# Tuning an antibody Fv against an archaeal biotin–protein ligase

The target was a protein annotated as a biotin–protein ligase from a Micrarchaeota archaeon, possibly a single domain of it. The binding site was a largely helical surface bordered by loops and rich in charged side chains.

Target sequence: MRAEEKVKGGKLVCIELLAEGSTVASVKITGDFFLHPEDAIDSLERSLMGVDLASGESEIAARLKKALGDSQLIGASPDDLARLFRKAVIG

Starting antibody Fv: VH: EVQLQQSGPELVKPGASVKISCKASGYTFTKRYMNWVKQSPEKSLEWIGEMYPGLDVVTYNQNFKAKATLTVDQSSSTAYMQLKSLTSEDSAVYYCARLLISSSLPGVYSLDVWGTGTTVTVSS VL: DIQMTQSPASLSASVGATVTITCRTSENIDGRLAWYQQRQGKSPQLLVYAASNLADGVPSRFSGSGSGTQYSLKINSLQSEDVARYYCQHRDFSQATFGGGTQLEIK

Backbone model:
Amino acid sequence: MRAEEKVKGGKLVCIELLAEGSTVASVKITGDFFLHPEDAIDSLERSLMGVDLASGESEIAARLKKALGDSQLIGASPDDLARLFRKAVIG
Amino acid sequence: EVQLQQSGPELVKPGASVKISCKASGYTFTKRYMNWVKQSPEKSLEWIGEMYPGLDVVTYNQNFKAKATLTVDQSSSTAYMQLKSLTSEDSAVYYCARLLISSSLPGVYSLDVWGTGTTVTVSS
Amino acid sequence: DIQMTQSPASLSASVGATVTITCRTSENIDGRLAWYQQRQGKSPQLLVYAASNLADGVPSRFSGSGSGTQYSLKINSLQSEDVARYYCQHRDFSQATFGGGTQLEIK
Repeated sequence: MRAEEKVKGGKLVCIELLAEGSTVASVKITGDFFLHPEDAIDSLERSLMGVDLASGESEIAARLKKALGDSQLIGASPDDLARLFRKAVIG
Repeated sequence: EVQLQQSGPELVKPGASVKISCKASGYTFTKRYMNWVKQSPEKSLEWIGEMYPGLDVVTYNQNFKAKATLTVDQSSSTAYMQLKSLTSEDSAVYYCARLLISSSLPGVYSLDVWGTGTTVTVSS
Repeated sequence: DIQMTQSPASLSASVGATVTITCRTSENIDGRLAWYQQRQGKSPQLLVYAASNLADGVPSRFSGSGSGTQYSLKINSLQSEDVARYYCQHRDFSQATFGGGTQLEIK
């Protein structure tokens, strides 16, 4: 499952998901956005592990916001990533 | 039936604080963002912030970050907003409102259920 | 921040008329716009979400349209119960922005 878009005012962003049954088994978030510290990407990806594929966009956004914490994300947003998650699942 | 019942009107003095409650019923409180909105006497609407009760995640409008504190009590399905250091400019009607979730339209964010409103009047 | 310009600020029309309220945005918002109705003394109610989708229970005489930077709410066959204040709204990443509102009256 994969979705990508050029987010408004930002960069090309992609999410790739693999499922095991009805839950997320792996997540890869890539794109031209700025993220600091760089290893915050691991926290963002881990926050979606084991999540039900039917999870609402609001829950996905909240998980990403919590995982982002005080890290700097520029050129994309947690809401953008949550939208891409839903797009990847819907296909 | 989904309802957001807010606490009654408040008459307070300048410099005081007030805590407004919003009790949710008819849906899973922890699975939906709760939003807060200010309506001025001139009828303008301003977004204050939002809270995801299930994960205790809060996002504030920068203009309200020093004014408002959003909390929840999951056991009573109640959202709270505390307003501090009140001035006459804080006199308004305050609404809680639930965020719509669309299963078929990614990126849809609108306020589908609004609370009953709480009038705050700051006397001089 | 996205600026929302709602027009007109006030509107007066006869029962049975068709009226249109416009919301212009400072940049493309990709149809991520809602319309709310607030009757006097009541809480706002959602009318339209995602520019053109009617909320549950909203009469079909209401319709939303638009794309990019220009959006409209249209009321066909205006009823006396449609006397209210109407707001458009867009949510950005860290903010929700409302239009200034339109007061609709029956003449």

Residues marked HC or LC belong to the antibody's heavy or light chain, and all others to the target. Numbering runs sequentially along each chain, not by an antibody scheme. Every structure and binding outcome here was computed, and none was measured. Each mutant was built from and compared with the parent, the best design up to that point.

## 1. HC E50Q

HC Glu50, in CDR-H2, formed a salt bridge with Lys65. The glutamine mutant was predicted to bind far more weakly and yielded no reliable model of the complex. Glutamine keeps the shape of glutamate without its charge, so the charge pair probably mattered. The starting design remained the parent.

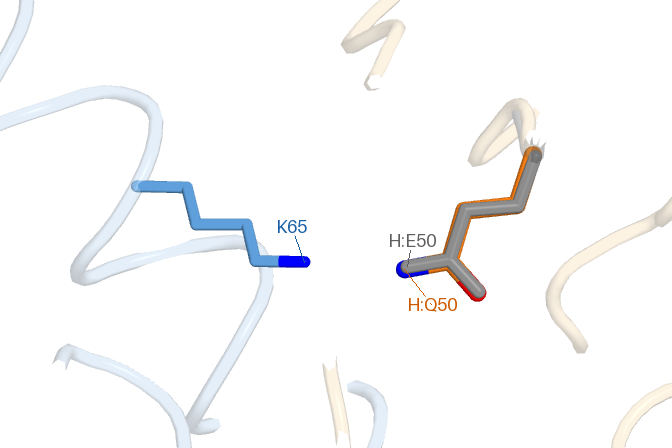
HC E50Q overlaid on the parent's pose near Lys65, with the old side chain gray, the new one orange and the target blue. Throughout, dashed lines are the polar contacts of just the one model drawn; the text follows the consensus of the predictions, so the two can differ.

## 2. HC L55F and LC F93V

HC Leu55, in CDR-H2, lay against Ala62 and Arg63 and made a backbone hydrogen bond with Lys66. LC Phe93, in CDR-L3, rested on Ser77 and Pro78. Predicted affinity was much lower, and the binding mode became uncertain. One side chain had grown and the other had shrunk, and this mutant could not show which was responsible.

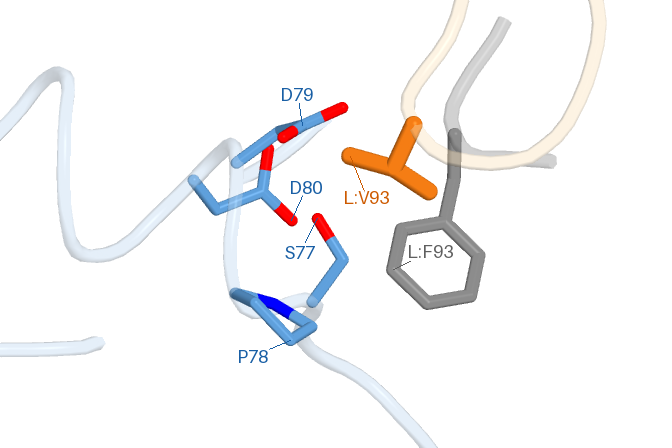
LC F93V overlaid on the parent's pose near Ser77, Pro78, Asp79 and Asp80.

## 3. HC G107S and LC E27R

The backbone of HC Gly107, in CDR-H3, hydrogen-bonded to Glu57, while LC Glu27, in CDR-L1, only grazed Lys8. Together the substitutions brought a large predicted loss, with no dependable placement of the antibody. Serine may have crowded the loop, or arginine may have repelled Lys8.

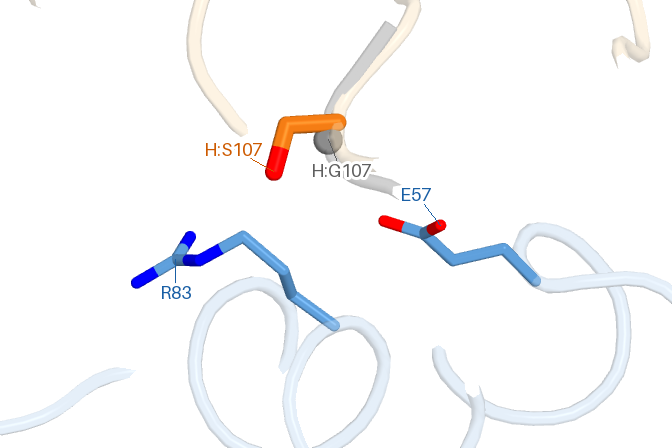
HC G107S overlaid on the parent's pose near Glu57 and Arg83.

## 4. HC E50A and HC L99M

HC Glu50 paired with Lys65, and HC Leu99, in CDR-H3, brushed Ser58. This mutant was predicted to bind much more weakly and could not be positioned with confidence. As with glutamine, the acid facing Lys65 was gone, a plausible shared cause, although methionine may have contributed.

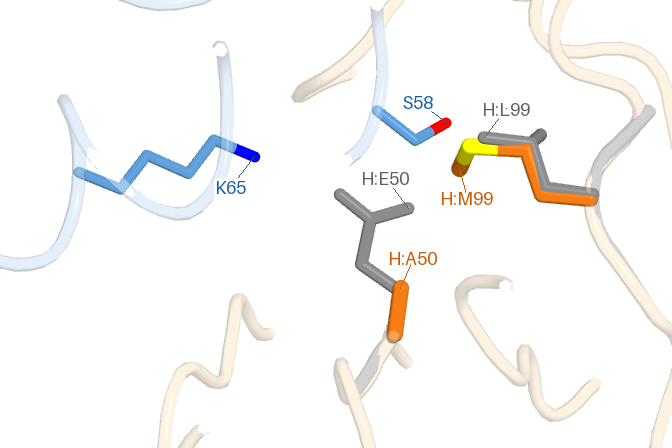
HC E50A and L99M overlaid on the parent's pose near Ser58 and Lys65.

## 5. HC S110A and LC F93E

HC Ser110, in CDR-H3, had no consistent target contact, and LC Phe93 lay on Ser77 and Pro78. The pair was predicted to boost binding greatly, and the mutant became the parent.

LC Glu93 formed a salt bridge with Lys8, and neighboring LC Ser94 gained backbone and side-chain hydrogen bonds to Asp79. HC Pro106 lost its packing against Arg83, and HC Tyr109 its hydrogen bond to Glu57. An acid may have suited this polar patch better than a ring. HC Ala110 still made no steady contact but could have acted indirectly, so neither substitution could be credited alone.

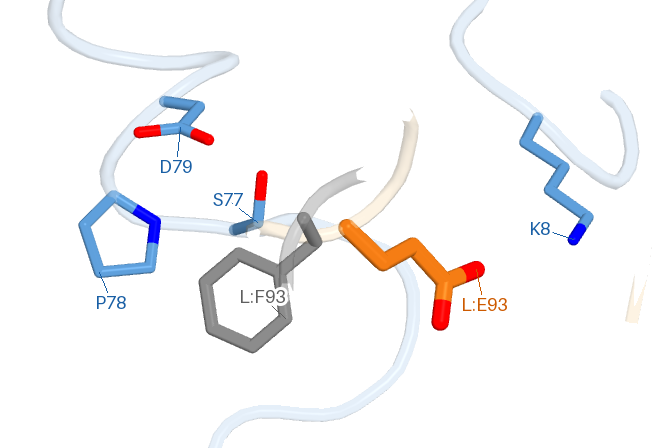
LC F93E with Lys8, Ser77, Pro78 and Asp79.

## 6. HC L55E

HC Leu55 sat against Ala62 and Arg63, its backbone bonded to Lys66. Glutamate was predicted to diminish binding sharply, leaving no trustworthy model. Despite the basic residues nearby, this position seemed to depend on the nonpolar fit of leucine against the helix.

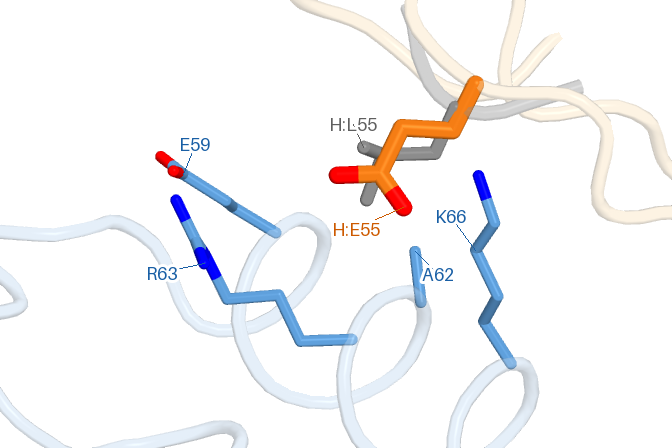
HC L55E overlaid on the parent's pose near Glu59, Ala62, Arg63 and Lys66.

## 7. HC S103I

HC Ser103, in CDR-H3, made only glancing contact with Arg86 and Ile90. The isoleucine mutant was predicted to bind more tightly and was carried forward.

HC Ile103 made a backbone hydrogen bond with Arg86, while HC Pro106 stopped packing against Arg86 and Ile90, and HC Tyr52 against Ser58. Since the new bond came from the backbone, the β-branched side chain may have helped by favoring a suitable loop shape.

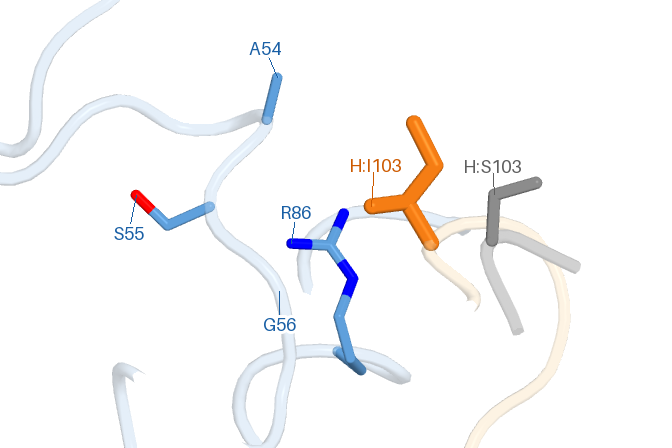
HC S103I with Ala54, Ser55, Gly56 and Arg86.

## 8. HC L100F

HC Leu100, in CDR-H3, had no persistent contact with the target. With phenylalanine, predicted affinity was lower. The ring made no steady contact either. HC Lys31 gained a salt bridge to Glu59, but the hydrogen bonds from HC Thr59 to Lys65 and from the LC Ser94 backbone to Asp79 disappeared. The added bulk perhaps shifted nearby loops.

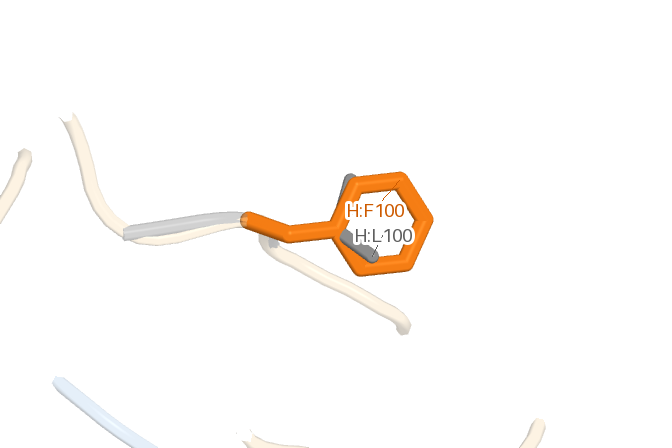
HC L100F, with no target residue close enough to be drawn.

## 9. LC S94T

LC Ser94, in CDR-L3, held Asp79 through both backbone and side chain. Threonine gave a predicted loss. It no longer engaged the target consistently, and the salt bridge from LC Asp92 to Lys8 vanished. LC Asn28 gained a backbone hydrogen bond to Lys8, while LC Glu93 met Ser77 and approached the like-charged Asp80. The extra methyl group probably spoiled the geometry at Asp79.

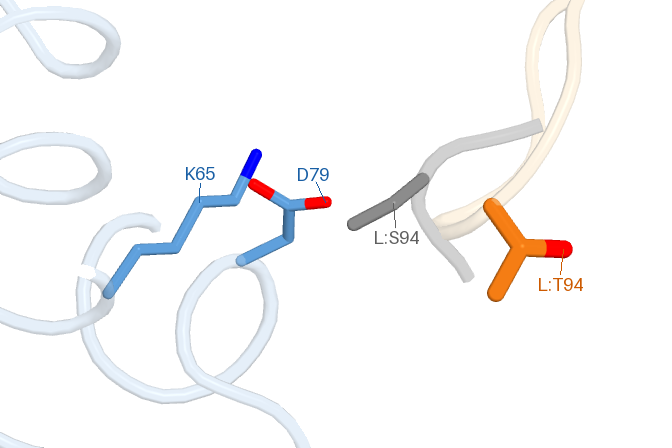
LC S94T with Lys65 and Asp79.

## 10. HC S104G

HC Ser104, in CDR-H3, skimmed Ile90. Glycine was predicted to diminish binding severely. Contact with Ile90 stayed marginal, but the antibody shifted on the target, losing the HC Ile103 bond to Arg86 and the LC Asp92 salt bridge to Lys8. Serine may have helped to maintain a loop shape that flexible glycine could not.

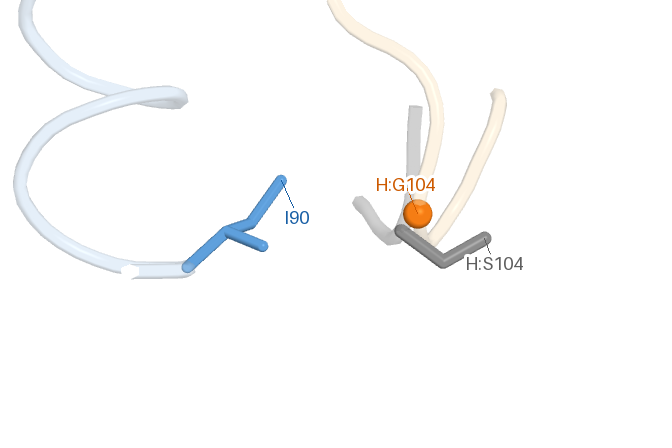
HC S104G with Ile90.

## 11. HC V57Y

HC Val57, in CDR-H2, nestled against Lys65 and Lys66. Predicted affinity was far lower with tyrosine, and no convincing complex emerged. The large ring probably lacked room so close to the helix.

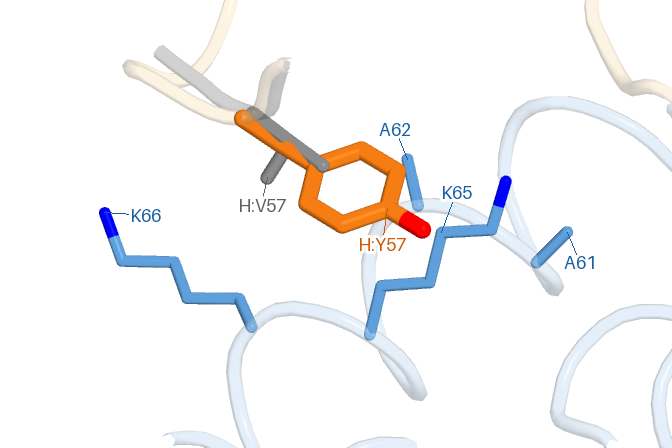
HC V57Y overlaid on the parent's pose near Ala61, Ala62, Lys65 and Lys66.

## 12. HC L105V

HC Leu105, in CDR-H3, lightly touched Glu57 and Ile90. Valine left predicted binding essentially unchanged, and the parent was kept. Only the faint contact with Glu57 remained, while HC Ile103 packed against Arg86 and HC Pro106 against Arg86 and Ile90. This peripheral position apparently tolerated a smaller aliphatic residue.

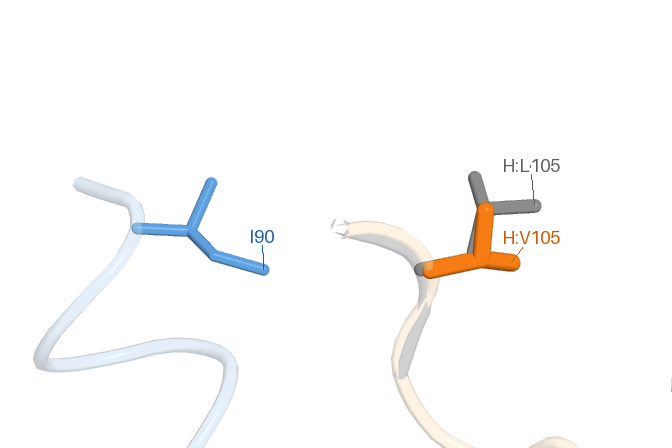
HC L105V with Ile90.

## 13. HC L55P and LC E93K

HC Leu55 contacted Ala62, Arg63 and Lys66, keeping its backbone bond to the lysine. LC Glu93 by now only grazed Lys8 and Asp79. The result was a large predicted loss and an unresolved binding mode. Proline could have distorted CDR-H2, and lysine could have repelled Lys8, but the effects were not separable.

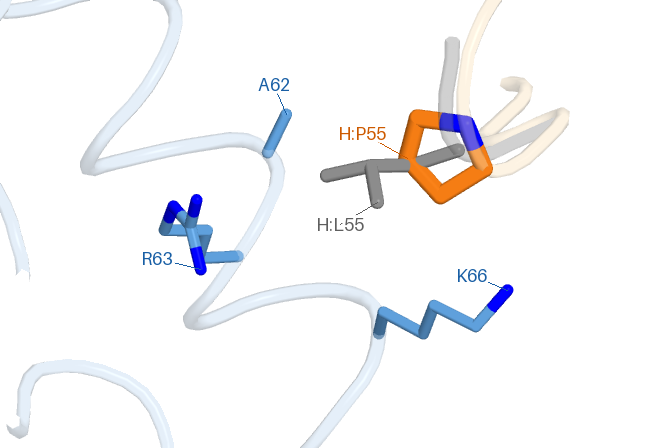
HC L55P overlaid on the parent's pose near Ala62, Arg63 and Lys66.

## 14. HC L55F

Here phenylalanine alone replaced HC Leu55, which lay against Ala62, Arg63 and Lys66. The mutant was predicted to bind far more weakly, again without a credible model. This substitution could therefore have accounted for the result of mutant 2, although that had a different parent. Taken with glutamate and proline, it suggested that the shape of leucine mattered as well as its hydrophobicity.

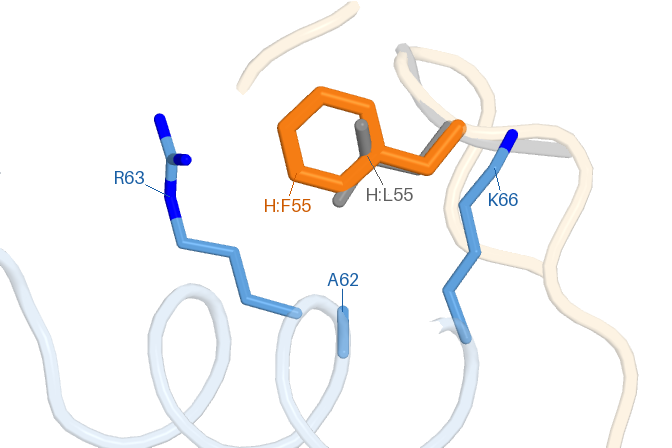
HC L55F overlaid on the parent's pose near Ala62, Arg63 and Lys66.

## 15. HC Y33N and HC I103W

HC Tyr33, in CDR-H1, covered Ser58 and Ala62, and the HC Ile103 backbone bonded to Arg86. Changing both was predicted to diminish binding.

HC Asn33 hydrogen-bonded to Ser58, and HC Trp103 lay on Ser55 and Gly56 instead of bonding to Arg86. HC Lys31 paired with Glu59, HC Tyr52 met Ser58, and HC Pro106 met Arg86. These gains apparently failed to offset the loss of the tyrosine ring, the backbone bond, or both.

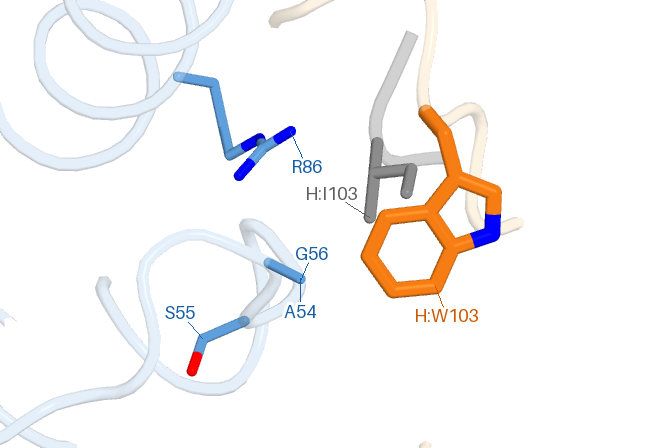
HC I103W with Ala54, Ser55, Gly56 and Arg86.

## 16. HC G107Q

HC Gly107 bonded to Glu57 through its backbone. Glutamine produced a steep predicted loss, and the antibody's placement became unreliable. Together with the serine in mutant 3, this suggested that the position lacked room for a side chain or needed backbone angles that favor glycine.

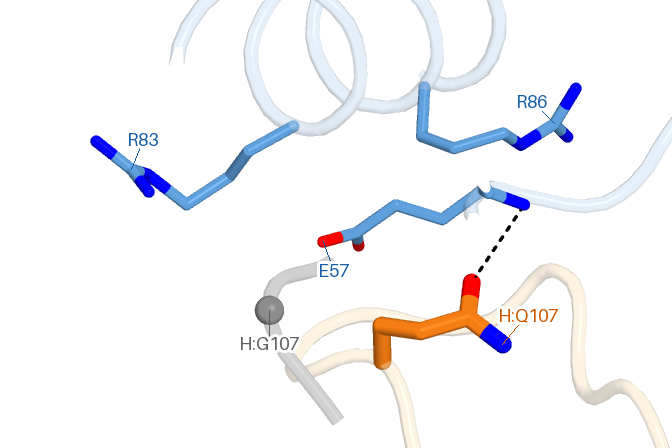
HC G107Q overlaid on the parent's pose near Glu57, Arg83 and Arg86.

## 17. HC I101D

HC Ile101, in CDR-H3, scarcely reached Gly56. With aspartate, predicted affinity was higher, and the mutant became the parent.

HC Asp101 packed against Gly56 and Ser58 and hydrogen-bonded to the backbones of Glu57 and Ser58 and to the Ser58 side chain. The HC Lys31 salt bridge to Glu59 also appeared, as did packing of HC Tyr52 on Ser58 and HC Pro106 on Arg86. The first turn of a helix exposes backbone NH groups, and the carboxylate probably capped them, which isoleucine could not do.

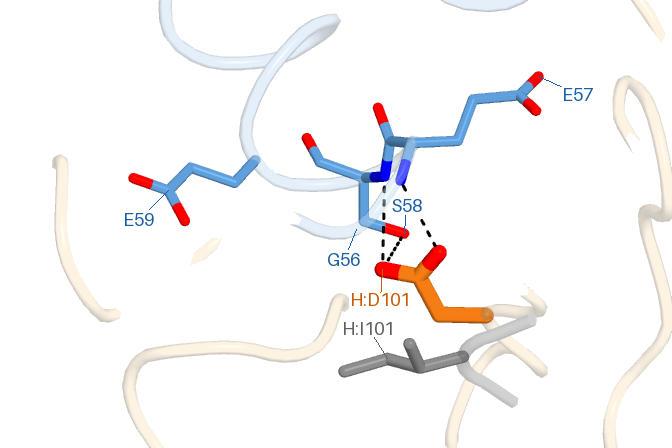
HC I101D with Gly56, Glu57, Ser58 and Glu59.

## 18. HC Y33S and HC S104R

HC Tyr33 rested on Ser58 and Ala62, and HC Ser104 lay at the fringe of Ile90. This mutant was predicted to bind more weakly and was set aside.

HC Ser33 hardly reached Ser58, and HC Arg104 only grazed Ile90. HC Asp101 lost its packing on Ser58 and LC Ser94 its bonds to Asp79, although LC Asn28 gained a backbone bond to Lys8. Removing the ring was a plausible cause, as in mutant 15, but position 104 had also been sensitive to substitution.

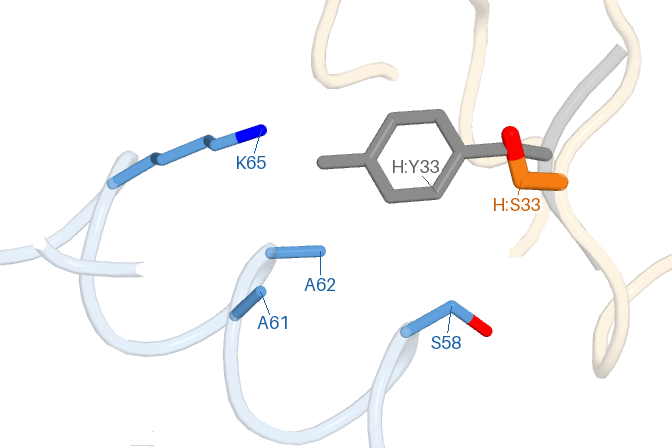
HC Y33S with Ser58, Ala61, Ala62 and Lys65.

## The resulting design

Mutant 17 was the best design overall, carrying HC I101D, S103I and S110A with LC F93E. It had a confidently modelled interface and was predicted to bind far more tightly than the starting Fv.

Final sequence: VH: EVQLQQSGPELVKPGASVKISCKASGYTFTKRYMNWVKQSPEKSLEWIGEMYPGLDVVTYNQNFKAKATLTVDQSSSTAYMQLKSLTSEDSAVYYCARLLDSISLPGVYALDVWGTGTTVTVSS VL: DIQMTQSPASLSASVGATVTITCRTSENIDGRLAWYQQRQGKSPQLLVYAASNLADGVPSRFSGSGSGTQYSLKINSLQSEDVARYYCQHRDESQATFGGGTQLEIK

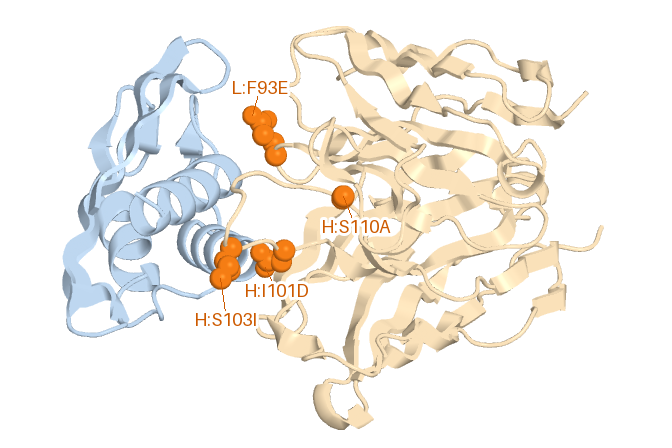
The final complex, with the target pale blue, the antibody pale orange and side chains that differ from the start as orange spheres.

## What the predictions favor against this target

Along the helix from Glu57 to Lys66, the predictions favored close-fitting aliphatic residues, HC Leu55 and HC Val57, and an aspartate at HC 101 to cap the helix's start. HC Gly107 allowed a backbone bond to Glu57. HC Tyr33 appeared useful over Ser58 and Ala62, though it was never changed alone. An acid at HC 50 was favored early on, but its salt bridge to Lys65 was not among the final model's main contacts.

Near Arg86 and Ile90, the preferred loop had HC Ile103 and HC Ser104, with HC Pro106 supplying packing. At Asp79, a small hydroxyl residue, LC Ser94, was favored. LC Glu93, adopted together with HC Ala110, ended up against Ser77 and bonded through its backbone to Asp79, while LC Glu27 paired with Lys8.

The predictions argued against aromatic rings at HC 55, 57 and 100, an acid at HC 55, neutralizing HC 50, glycine at HC 104, a side chain at HC 107 and branching at LC 94. Overall, they favored keeping the snug helix contacts and adding polar partners where the target's backbone lay exposed.